**A nanobody on an aphid Alba-like protein: replacements across the interface**

The target is a DNA/RNA-binding Alba-like protein from Aphidomorpha, and the sequence shown may be one domain of it. The binder is a nanobody. Structures and outcomes alike are computed, not measured, so every statement about binding is a prediction. Residues are numbered sequentially along each chain, not by an antibody scheme.

Target sequence: MSSLAASSETALVKEVFVSLKTPLKCHISRAVKHLELDNSILILNGLGKAIKNTIEIALQLQEKFQDTIIFDIQTSTAEIKDILEPLNEDDDYEGRTRSLSSIHIKISK

Starting design: DVQLQASGGGSVQAGGSLRLSCVASQNISTNYFMGWYRQVPGSQRERVALILVGVALYAGSVEGRFTISRDNAKNSIYLQMNNLKPEDSAVYYCRAAGRRNYWGQGTQVTVSS

The predicted pose of the binder on its target:
Amino acid sequence: MSSLAASSETALVKEVFVSLKTPLKCHISRAVKHLELDNSILILNGLGKAIKNTIEIALQLQEKFQDTIIFDIQTSTAEIKDILEPLNEDDDYEGRTRSLSSIHIKISK
Amino acid sequence: DVQLQASGGGSVQAGGSLRLSCVASQNISTNYFMGWYRQVPGSQRERVALILVGVALYAGSVEGRFTISRDNAKNSIYLQMNNLKPEDSAVYYCRAAGRRNYWGQGTQVTVSS
């Protein structure tokens, strides 16, 4: 089992879950500082409404670091099944499926 | 390997419109950023518009005037440029960015006052 903090020769991985409560410039400033480190990897996660800000962070990192960084982008749509209790005892339980989008951006040198 | 080919540039008077097209030689995963950048000689390339998974982002100077779209069936992205201004004059490049970075050849846009 490897430890992310065990060796200066291992990649310095930072995983961020982008929050709409955190100012975008704070996310960007922290991300830039991390990517300035040697052998660094940054992982950005955006869920639902946070996806746009997650993409914006990645764009500003691309503008700063140009072609020295690469992006491994994965998107997914999670099915969330809601089990609704019937209002009447004679009705069947109702299943409802809704989609929730997410983005996972791995940024490396 | 993927090649990107941009077209649709040209000369137009201020207030006019142009539509740029970028065709990829192969299907590019929807998980790649695709977009348009522009460059005036002697300056750095700047982002104009970007699209990923149906989300579009624009430079502030073009928001409301330019629209990016993607047609996955045609392996293409487009940039509809309306209400063009002289400061929009530049070489426009399309880009696909992900695990690899691909740049198209530029197409010149010239807007006369």

The starting design sits across a helix and neighbouring strands of the target. In CDR1, Asn31 hydrogen-bonds to the target's Ile73 backbone and to Thr75, while Phe33 packs against Ile55, Ala58, Phe71 and Ile73. In CDR2, Leu50 lies against Leu59, Leu52 against Ile55, Ile73 and Ile103, and Leu57 along the helix at Lys52, Ile55 and Glu56. Framework Arg47 pairs with the acidic Glu56 and Glu63. In CDR3, Arg95 engages Gln62 and Asp67, and Arg99 engages Phe71 and Asp72. The target thus offers a greasy centre of isoleucine, leucine and phenylalanine with a polar, acidic rim. Each design below is compared with the running best, which at first is this starting design.

1. The A56P variant is predicted to bind the target about as well as the running best, which stays unchanged. Ala56 lies in CDR2 and makes only slight contact with the target's Lys52; Pro56 does the same. A position so lightly engaged probably has little to lose from the exchange.

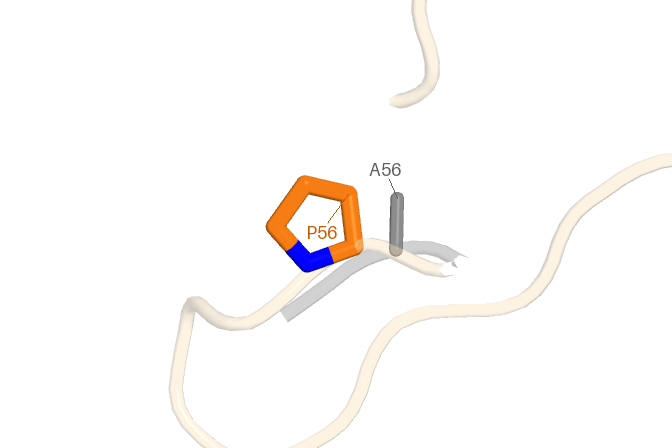
Close-up of A56P, with the old side chain in gray and the new one in orange; target residues would be blue, but none is close enough to be drawn. Only one of the repeated predictions is pictured each time, with dashes for its possible hydrogen bonds; a bond that most other predictions lack is treated as absent in the text.

2. F33W/L52D/V53L may render the binder far less potent at binding the target than the running best, by prediction, and it is set aside. Phe33 in CDR1 and Leu52 in CDR2 both pack into the isoleucine-rich centre, and Val53 rests on Thr75. The variant has no reliably modelled placement, so its new contacts cannot be read. Asp52 would bring a negative charge among the isoleucines, a plausible cost, though the three replacements are not separated.

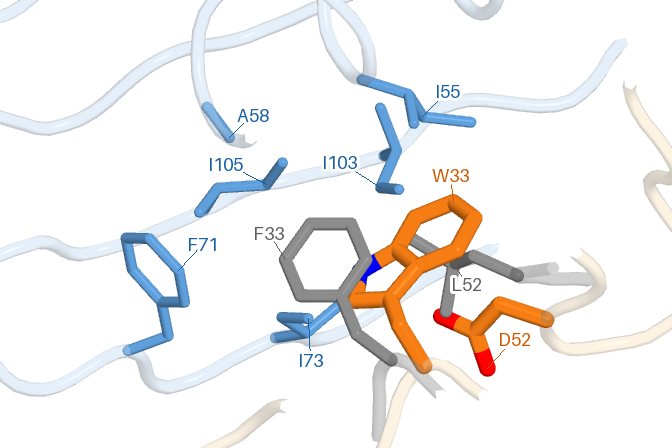
Close-up of F33W and L52D near the target's Ile55, Ala58, Phe71, Ile73, Ile103 and Ile105.

3. With N31F, the overall complex seems more tightly bound than the running best, by prediction, and the replacement is carried forward. Asn31 in CDR1 gives up its hydrogen bonds to Thr75 and the Ile73 backbone, and Phe31 makes no lasting contact of its own. Instead the binder shifts. Tyr32 now packs on Phe71, the Val53 backbone hydrogen-bonds to Thr75, and Val55 reaches Thr75, while Phe33 leaves Ile55 and Phe71 and Arg47 leaves Leu59. The gain is therefore probably indirect, through the new pose.

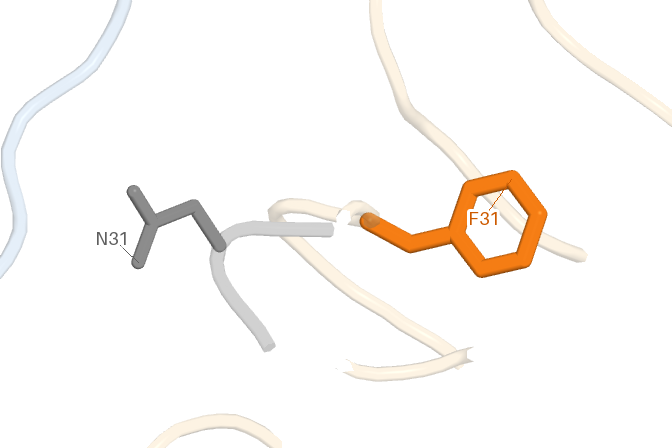
Close-up of N31F, with the old binder laid onto the new pose; no target residue is close enough to be drawn.

4. The L52Y/R100H variant is likely to bind the target far less avidly than the running best, by prediction, and it is not kept. In the running best, Leu52 packs on Ile55 and Ile73, and Arg100 in CDR3 forms a salt bridge with Asp67. Neither new side chain can be placed with confidence. Histidine is a less dependable positive charge than arginine, which may weaken the pairing with Asp67, but Tyr52 could equally be at fault.

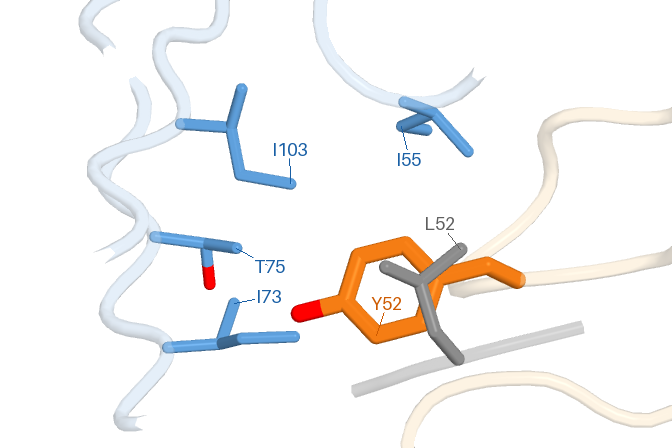
Close-up of L52Y near the target's Ile55, Ile73, Thr75 and Ile103.

5. Y32S/A97G may render the binder far less potent than the running best, by prediction, and the running best stands. Tyr32 in CDR1 packs on the target's Ile70 and Phe71; Ala97 in CDR3 only grazes Gln62. The variant's own contacts are not dependable. Serine is small and has no aromatic ring to cover Ile70 and Phe71, which may explain much of the loss, although Gly97 changes alongside it.

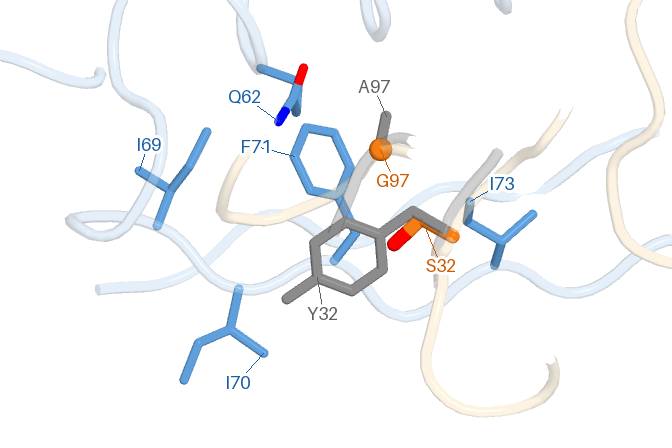
Close-up of Y32S and A97G, laid onto the earlier design's pose, near the target's Gln62, Ile69, Ile70, Phe71 and Ile73.

6. With Y32N/R99N/N101H, the overall complex seems far more loosely bound than the running best, by prediction, and none of the three is retained. Tyr32 again gives up its packing on Ile70 and Phe71. In CDR3, Arg99 hydrogen-bonds with the Asp67 backbone, and Asn101 hydrogen-bonds to Gln62. What replaces these contacts is uncertain. Asparagine is polar and lacks an aromatic ring, so it probably suits the greasy patch under position 32 poorly; the other two shares are unknown.

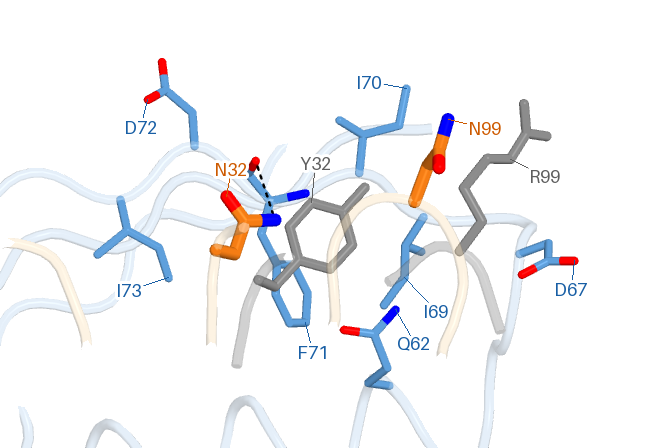
Close-up of Y32N and R99N near the target's Gln62, Asp67, Ile69, Ile70, Phe71, Asp72 and Ile73.

7. The R95V/R99L variant is likely to bind the target far less avidly than the running best, by prediction, and it is dropped. Both positions are in CDR3. Arg95 forms a salt bridge with Glu63 and a hydrogen bond to Gln62; Arg99 lies along Asp67. The model offers no trustworthy contacts for the replacements. Valine cannot supply the positive charge that answers Glu63, a likely cost, but the pair is not separated.

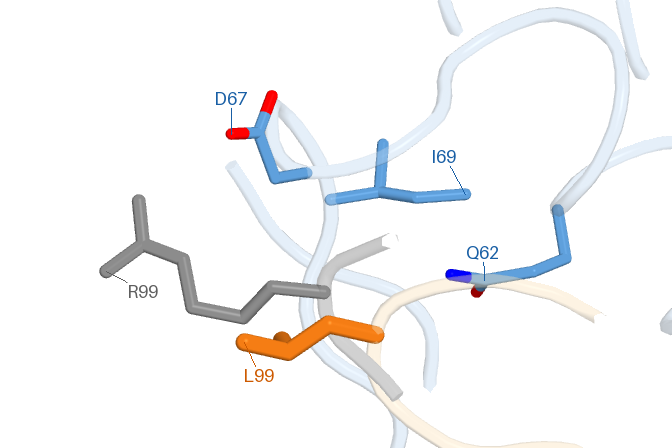
Close-up of R99L near the target's Gln62, Asp67 and Ile69.

8. G98R/N101Q may render the binder far less potent than the running best, by prediction, and it goes no further. In CDR3, the Gly98 backbone and Asn101 each hydrogen-bond to Gln62. Arg98 and Gln101 merely skim Gln62, and Gln101 also Gln66. Arginine is far larger than glycine and may keep the loop from sitting as closely, though Gln101 could contribute.

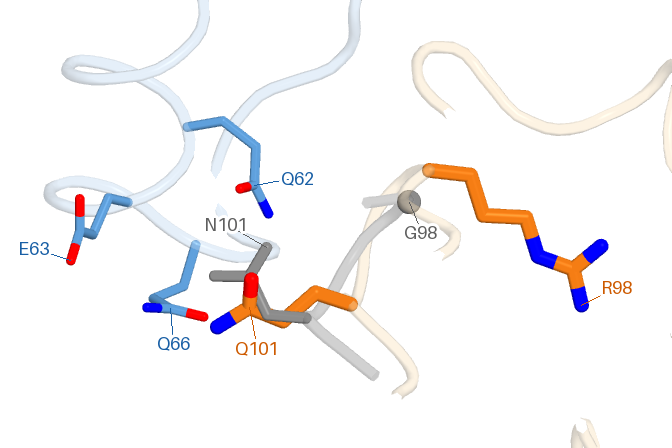
Close-up of G98R and N101Q near the target's Gln62, Glu63 and Gln66.

9. With Y32V/V55E, the overall complex seems far more loosely bound than the running best, by prediction, so the running best holds. Tyr32 packs on Ile70 and Phe71, and Val55 in CDR2 packs on Thr75. The variant's contacts cannot be trusted. Valine is greasy but much smaller than tyrosine and not aromatic, so it probably covers this patch less well; the charge of Glu55 may also hurt.

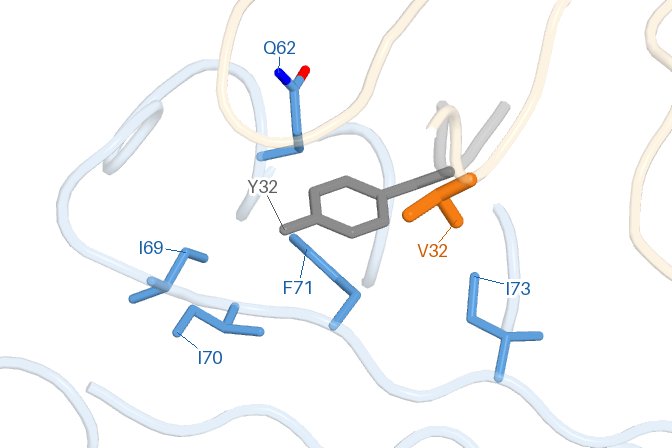
Close-up of Y32V, laid onto the earlier design's pose, near the target's Gln62, Ile69, Ile70, Phe71 and Ile73.

10. The L52M/V53L variant is likely to bind the target less avidly than the running best, by prediction, and it is passed over. Met52 keeps the packing on Ile55 and Ile73. Leu53 packs on Ile73 and Thr75 but loses the backbone hydrogen bond that Val53 makes to Thr75. Nearby, Phe33 trades Ile73 for Phe71, and Val55 leaves Thr75. Contacts are exchanged more than lost, and they do not clearly explain the result.

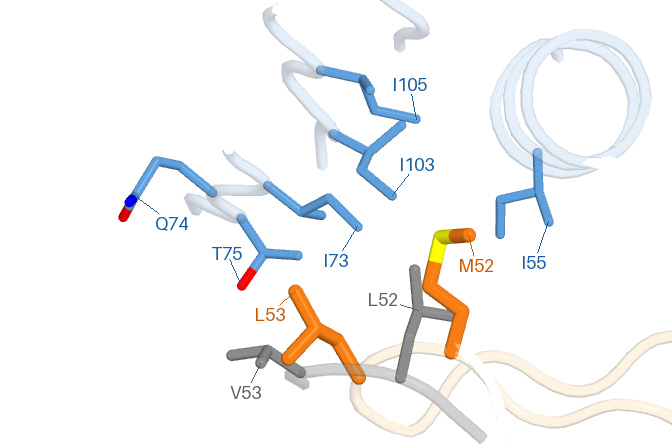
Close-up of L52M and V53L near the target's Ile55, Ile73, Gln74, Thr75, Ile103 and Ile105.

11. L52F may render the binder less potent than the running best, by prediction, and Leu52 remains. Phe52 touches more of the target than Leu52, adding Ala58, Ile103 and Ile105 to Ile55 and Ile73. Its neighbours pay, however: Phe33 leaves Ile73, Val55 leaves Thr75, and Val53 exchanges its backbone hydrogen bond to Thr75 for packing on Ile73. The larger ring may crowd this setting, but the contacts alone do not settle it.

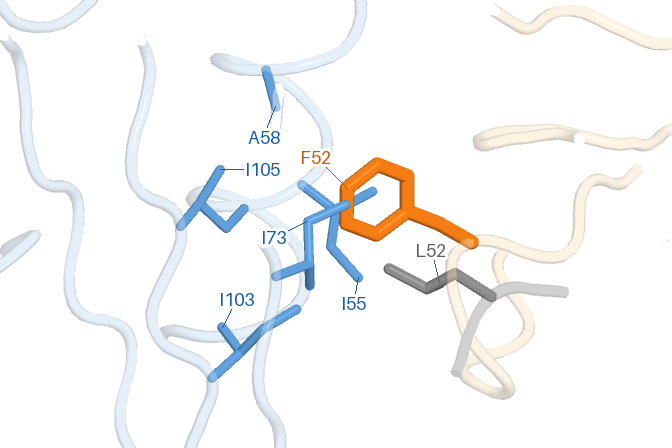
Close-up of L52F near the target's Ile55, Ala58, Ile73, Ile103 and Ile105.

12. With L52R/V53F/Y58L, the overall complex seems far more loosely bound than the running best, by prediction, and it is left behind. Leu52 packs on Ile55 and Ile73, the Val53 backbone bonds to Thr75, and Tyr58, also in CDR2, has no steady contact to lose. The new arrangement is unclear. Arg52 would put a positive charge against isoleucines, a probable penalty, though Phe53 may share the blame.

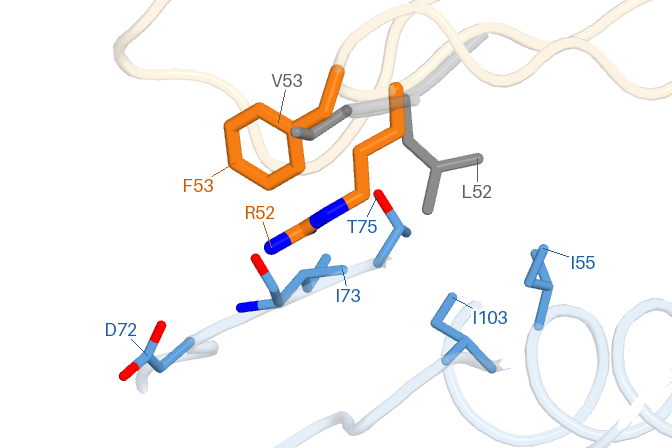
Close-up of L52R and V53F, laid onto the earlier design's pose, near the target's Ile55, Asp72, Ile73, Thr75 and Ile103.

13. The G98L/R99K/N101L variant is likely to bind the target far less avidly than the running best, by prediction, and CDR3 stays as it was. The running best uses the Gly98 backbone and Asn101 on Gln62, and Arg99 on Asp67. None of the replacements has a dependable position. Lys99 preserves the positive charge, so the added bulk at 98 or the greasy side chain at 101 seems the likelier problem, without being isolated.

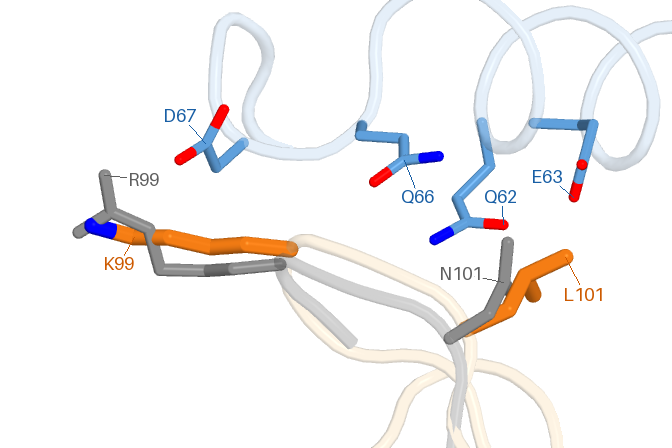
Close-up of R99K and N101L, laid onto the earlier design's pose, near the target's Gln62, Glu63, Gln66 and Asp67.

14. F33Y/L52F/A97S may render the binder more potent than the running best, by prediction, and all three are carried forward. Tyr33 and Ser97 each hydrogen-bond to Gln62, where Phe33 made no contact and Ala97 only a faint one. Phe52 spans Ile55, Leu59, Phe71, Ile73, Ile103 and Ile105. In exchange, Val53 loses its backbone bond to Thr75, Val55 its packing there, and Arg95 its bond to Gln62. Since Phe52 alone fares worse in the earlier setting, its new companions probably matter, but which of them does is unresolved.

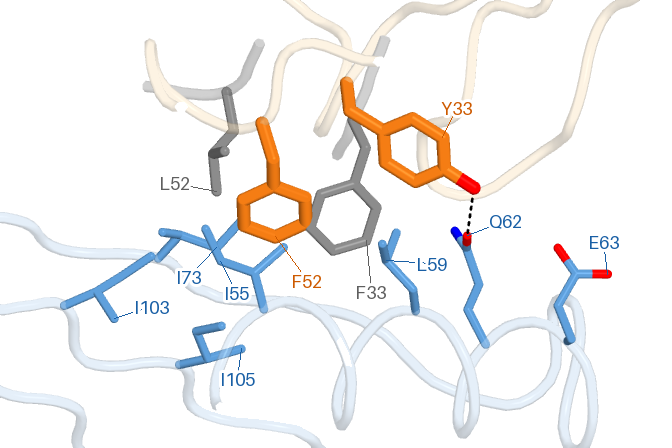
Close-up of F33Y and L52F near the target's Ile55, Leu59, Gln62, Glu63, Ile73, Ile103 and Ile105.

15. With Y33L, the overall complex seems just as tightly bound as the running best, by prediction, and Tyr33 stays. Leu33 loses the hydrogen bond to Gln62 and only brushes Leu59; Ser97 also lets go of Gln62. Tyr32 swaps its bond to the Phe71 backbone for one to Gln62, and Arg47 gains Leu59 and a salt bridge with Glu63. These gains probably offset the losses.

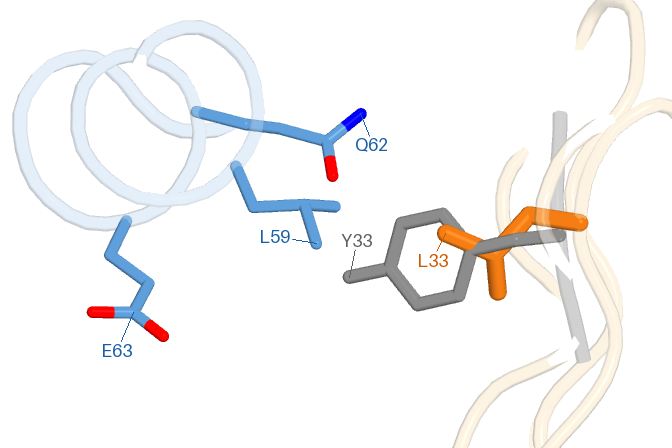
Close-up of Y33L near the target's Leu59, Gln62 and Glu63.

16. The R99T variant is likely to bind the target about as well as the running best, by prediction, and Arg99 is kept. Arg99 hydrogen-bonds to the Asp67 backbone and packs on Ile70, whereas Thr99 has only a passing touch with Asp67. Val55 gains packing on Ile51. The long, charged side chain at 99 therefore appears dispensable here.

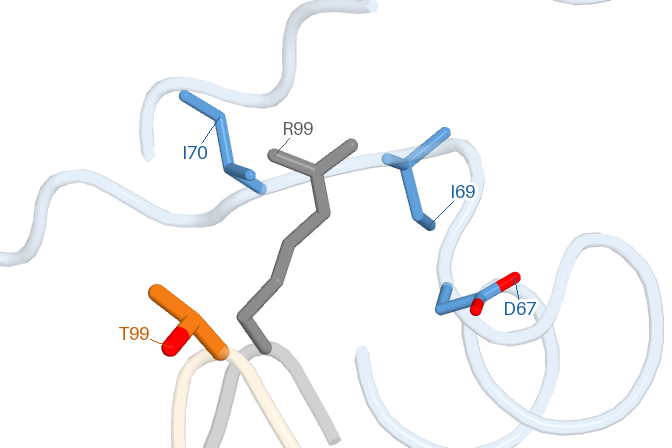
Close-up of R99T near the target's Asp67, Ile69 and Ile70.

17. L50Y/R99K may render the binder far less potent than the running best, by prediction, and neither replacement is adopted. Leu50 in CDR2 packs on Leu59; Arg99 contacts Asp67 and Ile70. The variant's contacts are not reliably resolved. As Thr99 alone costs little, the bulkier, more polar Tyr50 is the stronger suspect, though this is not proved.

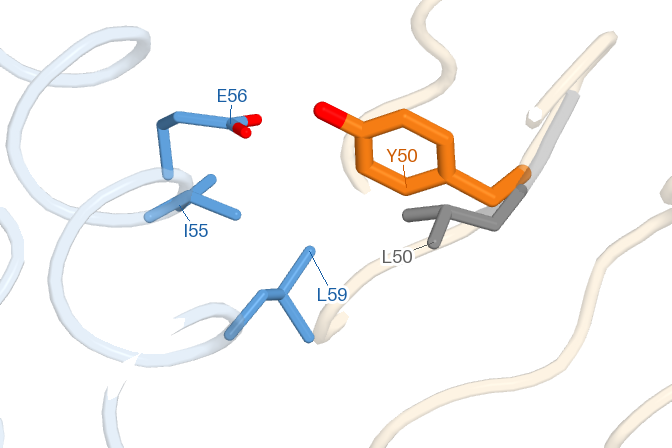
Close-up of L50Y near the target's Ile55, Glu56 and Leu59.

18. With A56P/N101S, the overall complex seems more tightly bound than the running best, by prediction, and both replacements are carried forward. Pro56 keeps the same faint contact with Lys52 as Ala56, and Ser101 gives up Asn101's light touch on Gln62 and Gln66. Elsewhere, Val55 gains Ile51 and Arg99 packs on Asp67. These small changes hardly account for the gain, and the two replacements are not separated.

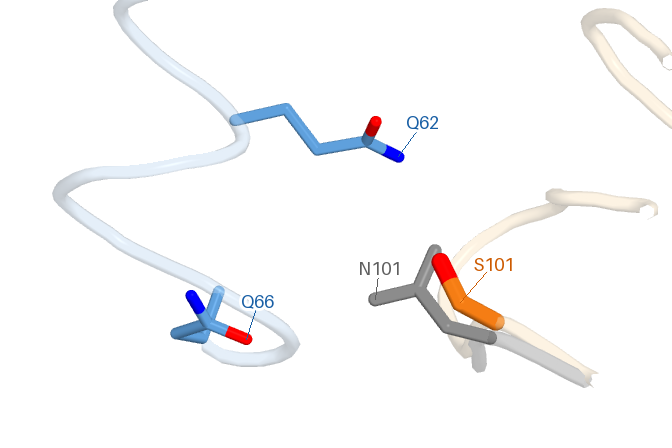
Close-up of N101S near the target's Gln62 and Gln66.

19. The F52W variant is likely to bind the target far less avidly than the running best, by prediction, and Phe52 stays. Trp52 still packs on Ile55, Leu59, Phe71 and Ile73 and adds Ala58, but it loses Ile103 and Ile105; Val53 gains Thr75. Tryptophan is larger than phenylalanine and may simply be too big for this site.

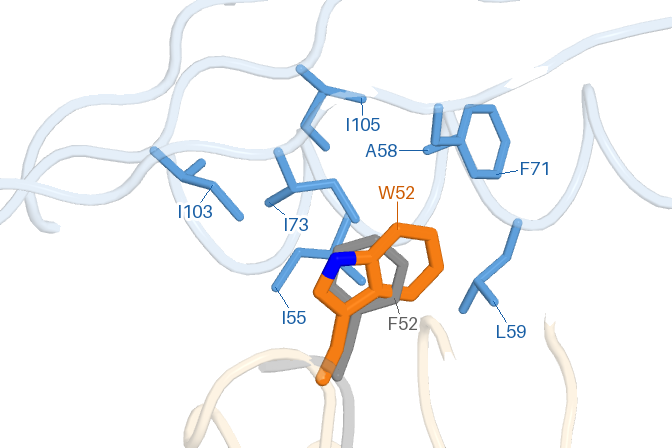
Close-up of F52W near the target's Ile55, Ala58, Leu59, Phe71, Ile73, Ile103 and Ile105.

The overall best is the A56P/N101S design, which also carries N31F, F33Y, L52F and A97S. It is predicted to bind far more strongly than the starting design.

Final design: DVQLQASGGGSVQAGGSLRLSCVASQNISTFYYMGWYRQVPGSQRERVALIFVGVPLYAGSVEGRFTISRDNAKNSIYLQMNNLKPEDSAVYYCRASGRRSYWGQGTQVTVSS

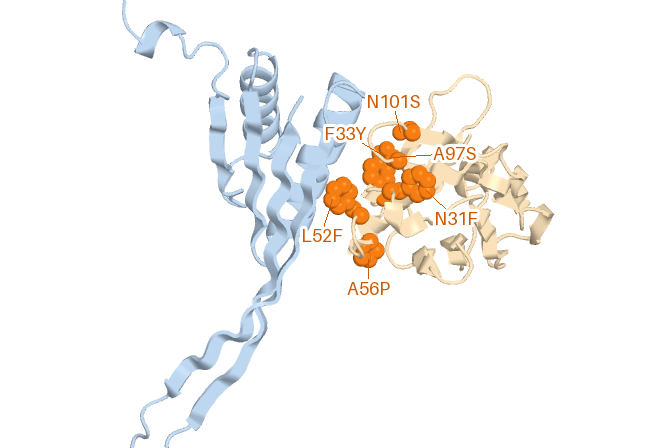
The whole final complex, with the target in pale blue, the binder in pale orange and the side chains that differ from the start as orange spheres.

What the predictions favor is a greasy centre with a polar, positively charged edge. Position 52 carries the centre and wants an uncharged, greasy side chain of the right size. Phenylalanine serves in the final setting, though not in the earlier one, and tryptophan is far worse. Leu50, Val55 and Leu57 extend this surface over Leu59, Ile51 and Ile55. Position 32 favors tyrosine over Ile73 and Phe71: serine, asparagine and valine all accompany large losses, though never alone.

At the rim, Arg47 and Arg95 answer Glu56 and Glu63, so positive charge is worth keeping there. Ser97 and Tyr33 suit Gln62, yet leucine at 33 does about as well. Gly98 is best left small, since both larger side chains appear in much weaker designs, again with partners. Position 99 tolerates threonine, and position 101 accepts serine. Charged side chains at 52 or 55 are best avoided, as is extra bulk at 50, with the caution that these replacements were tried only in combination.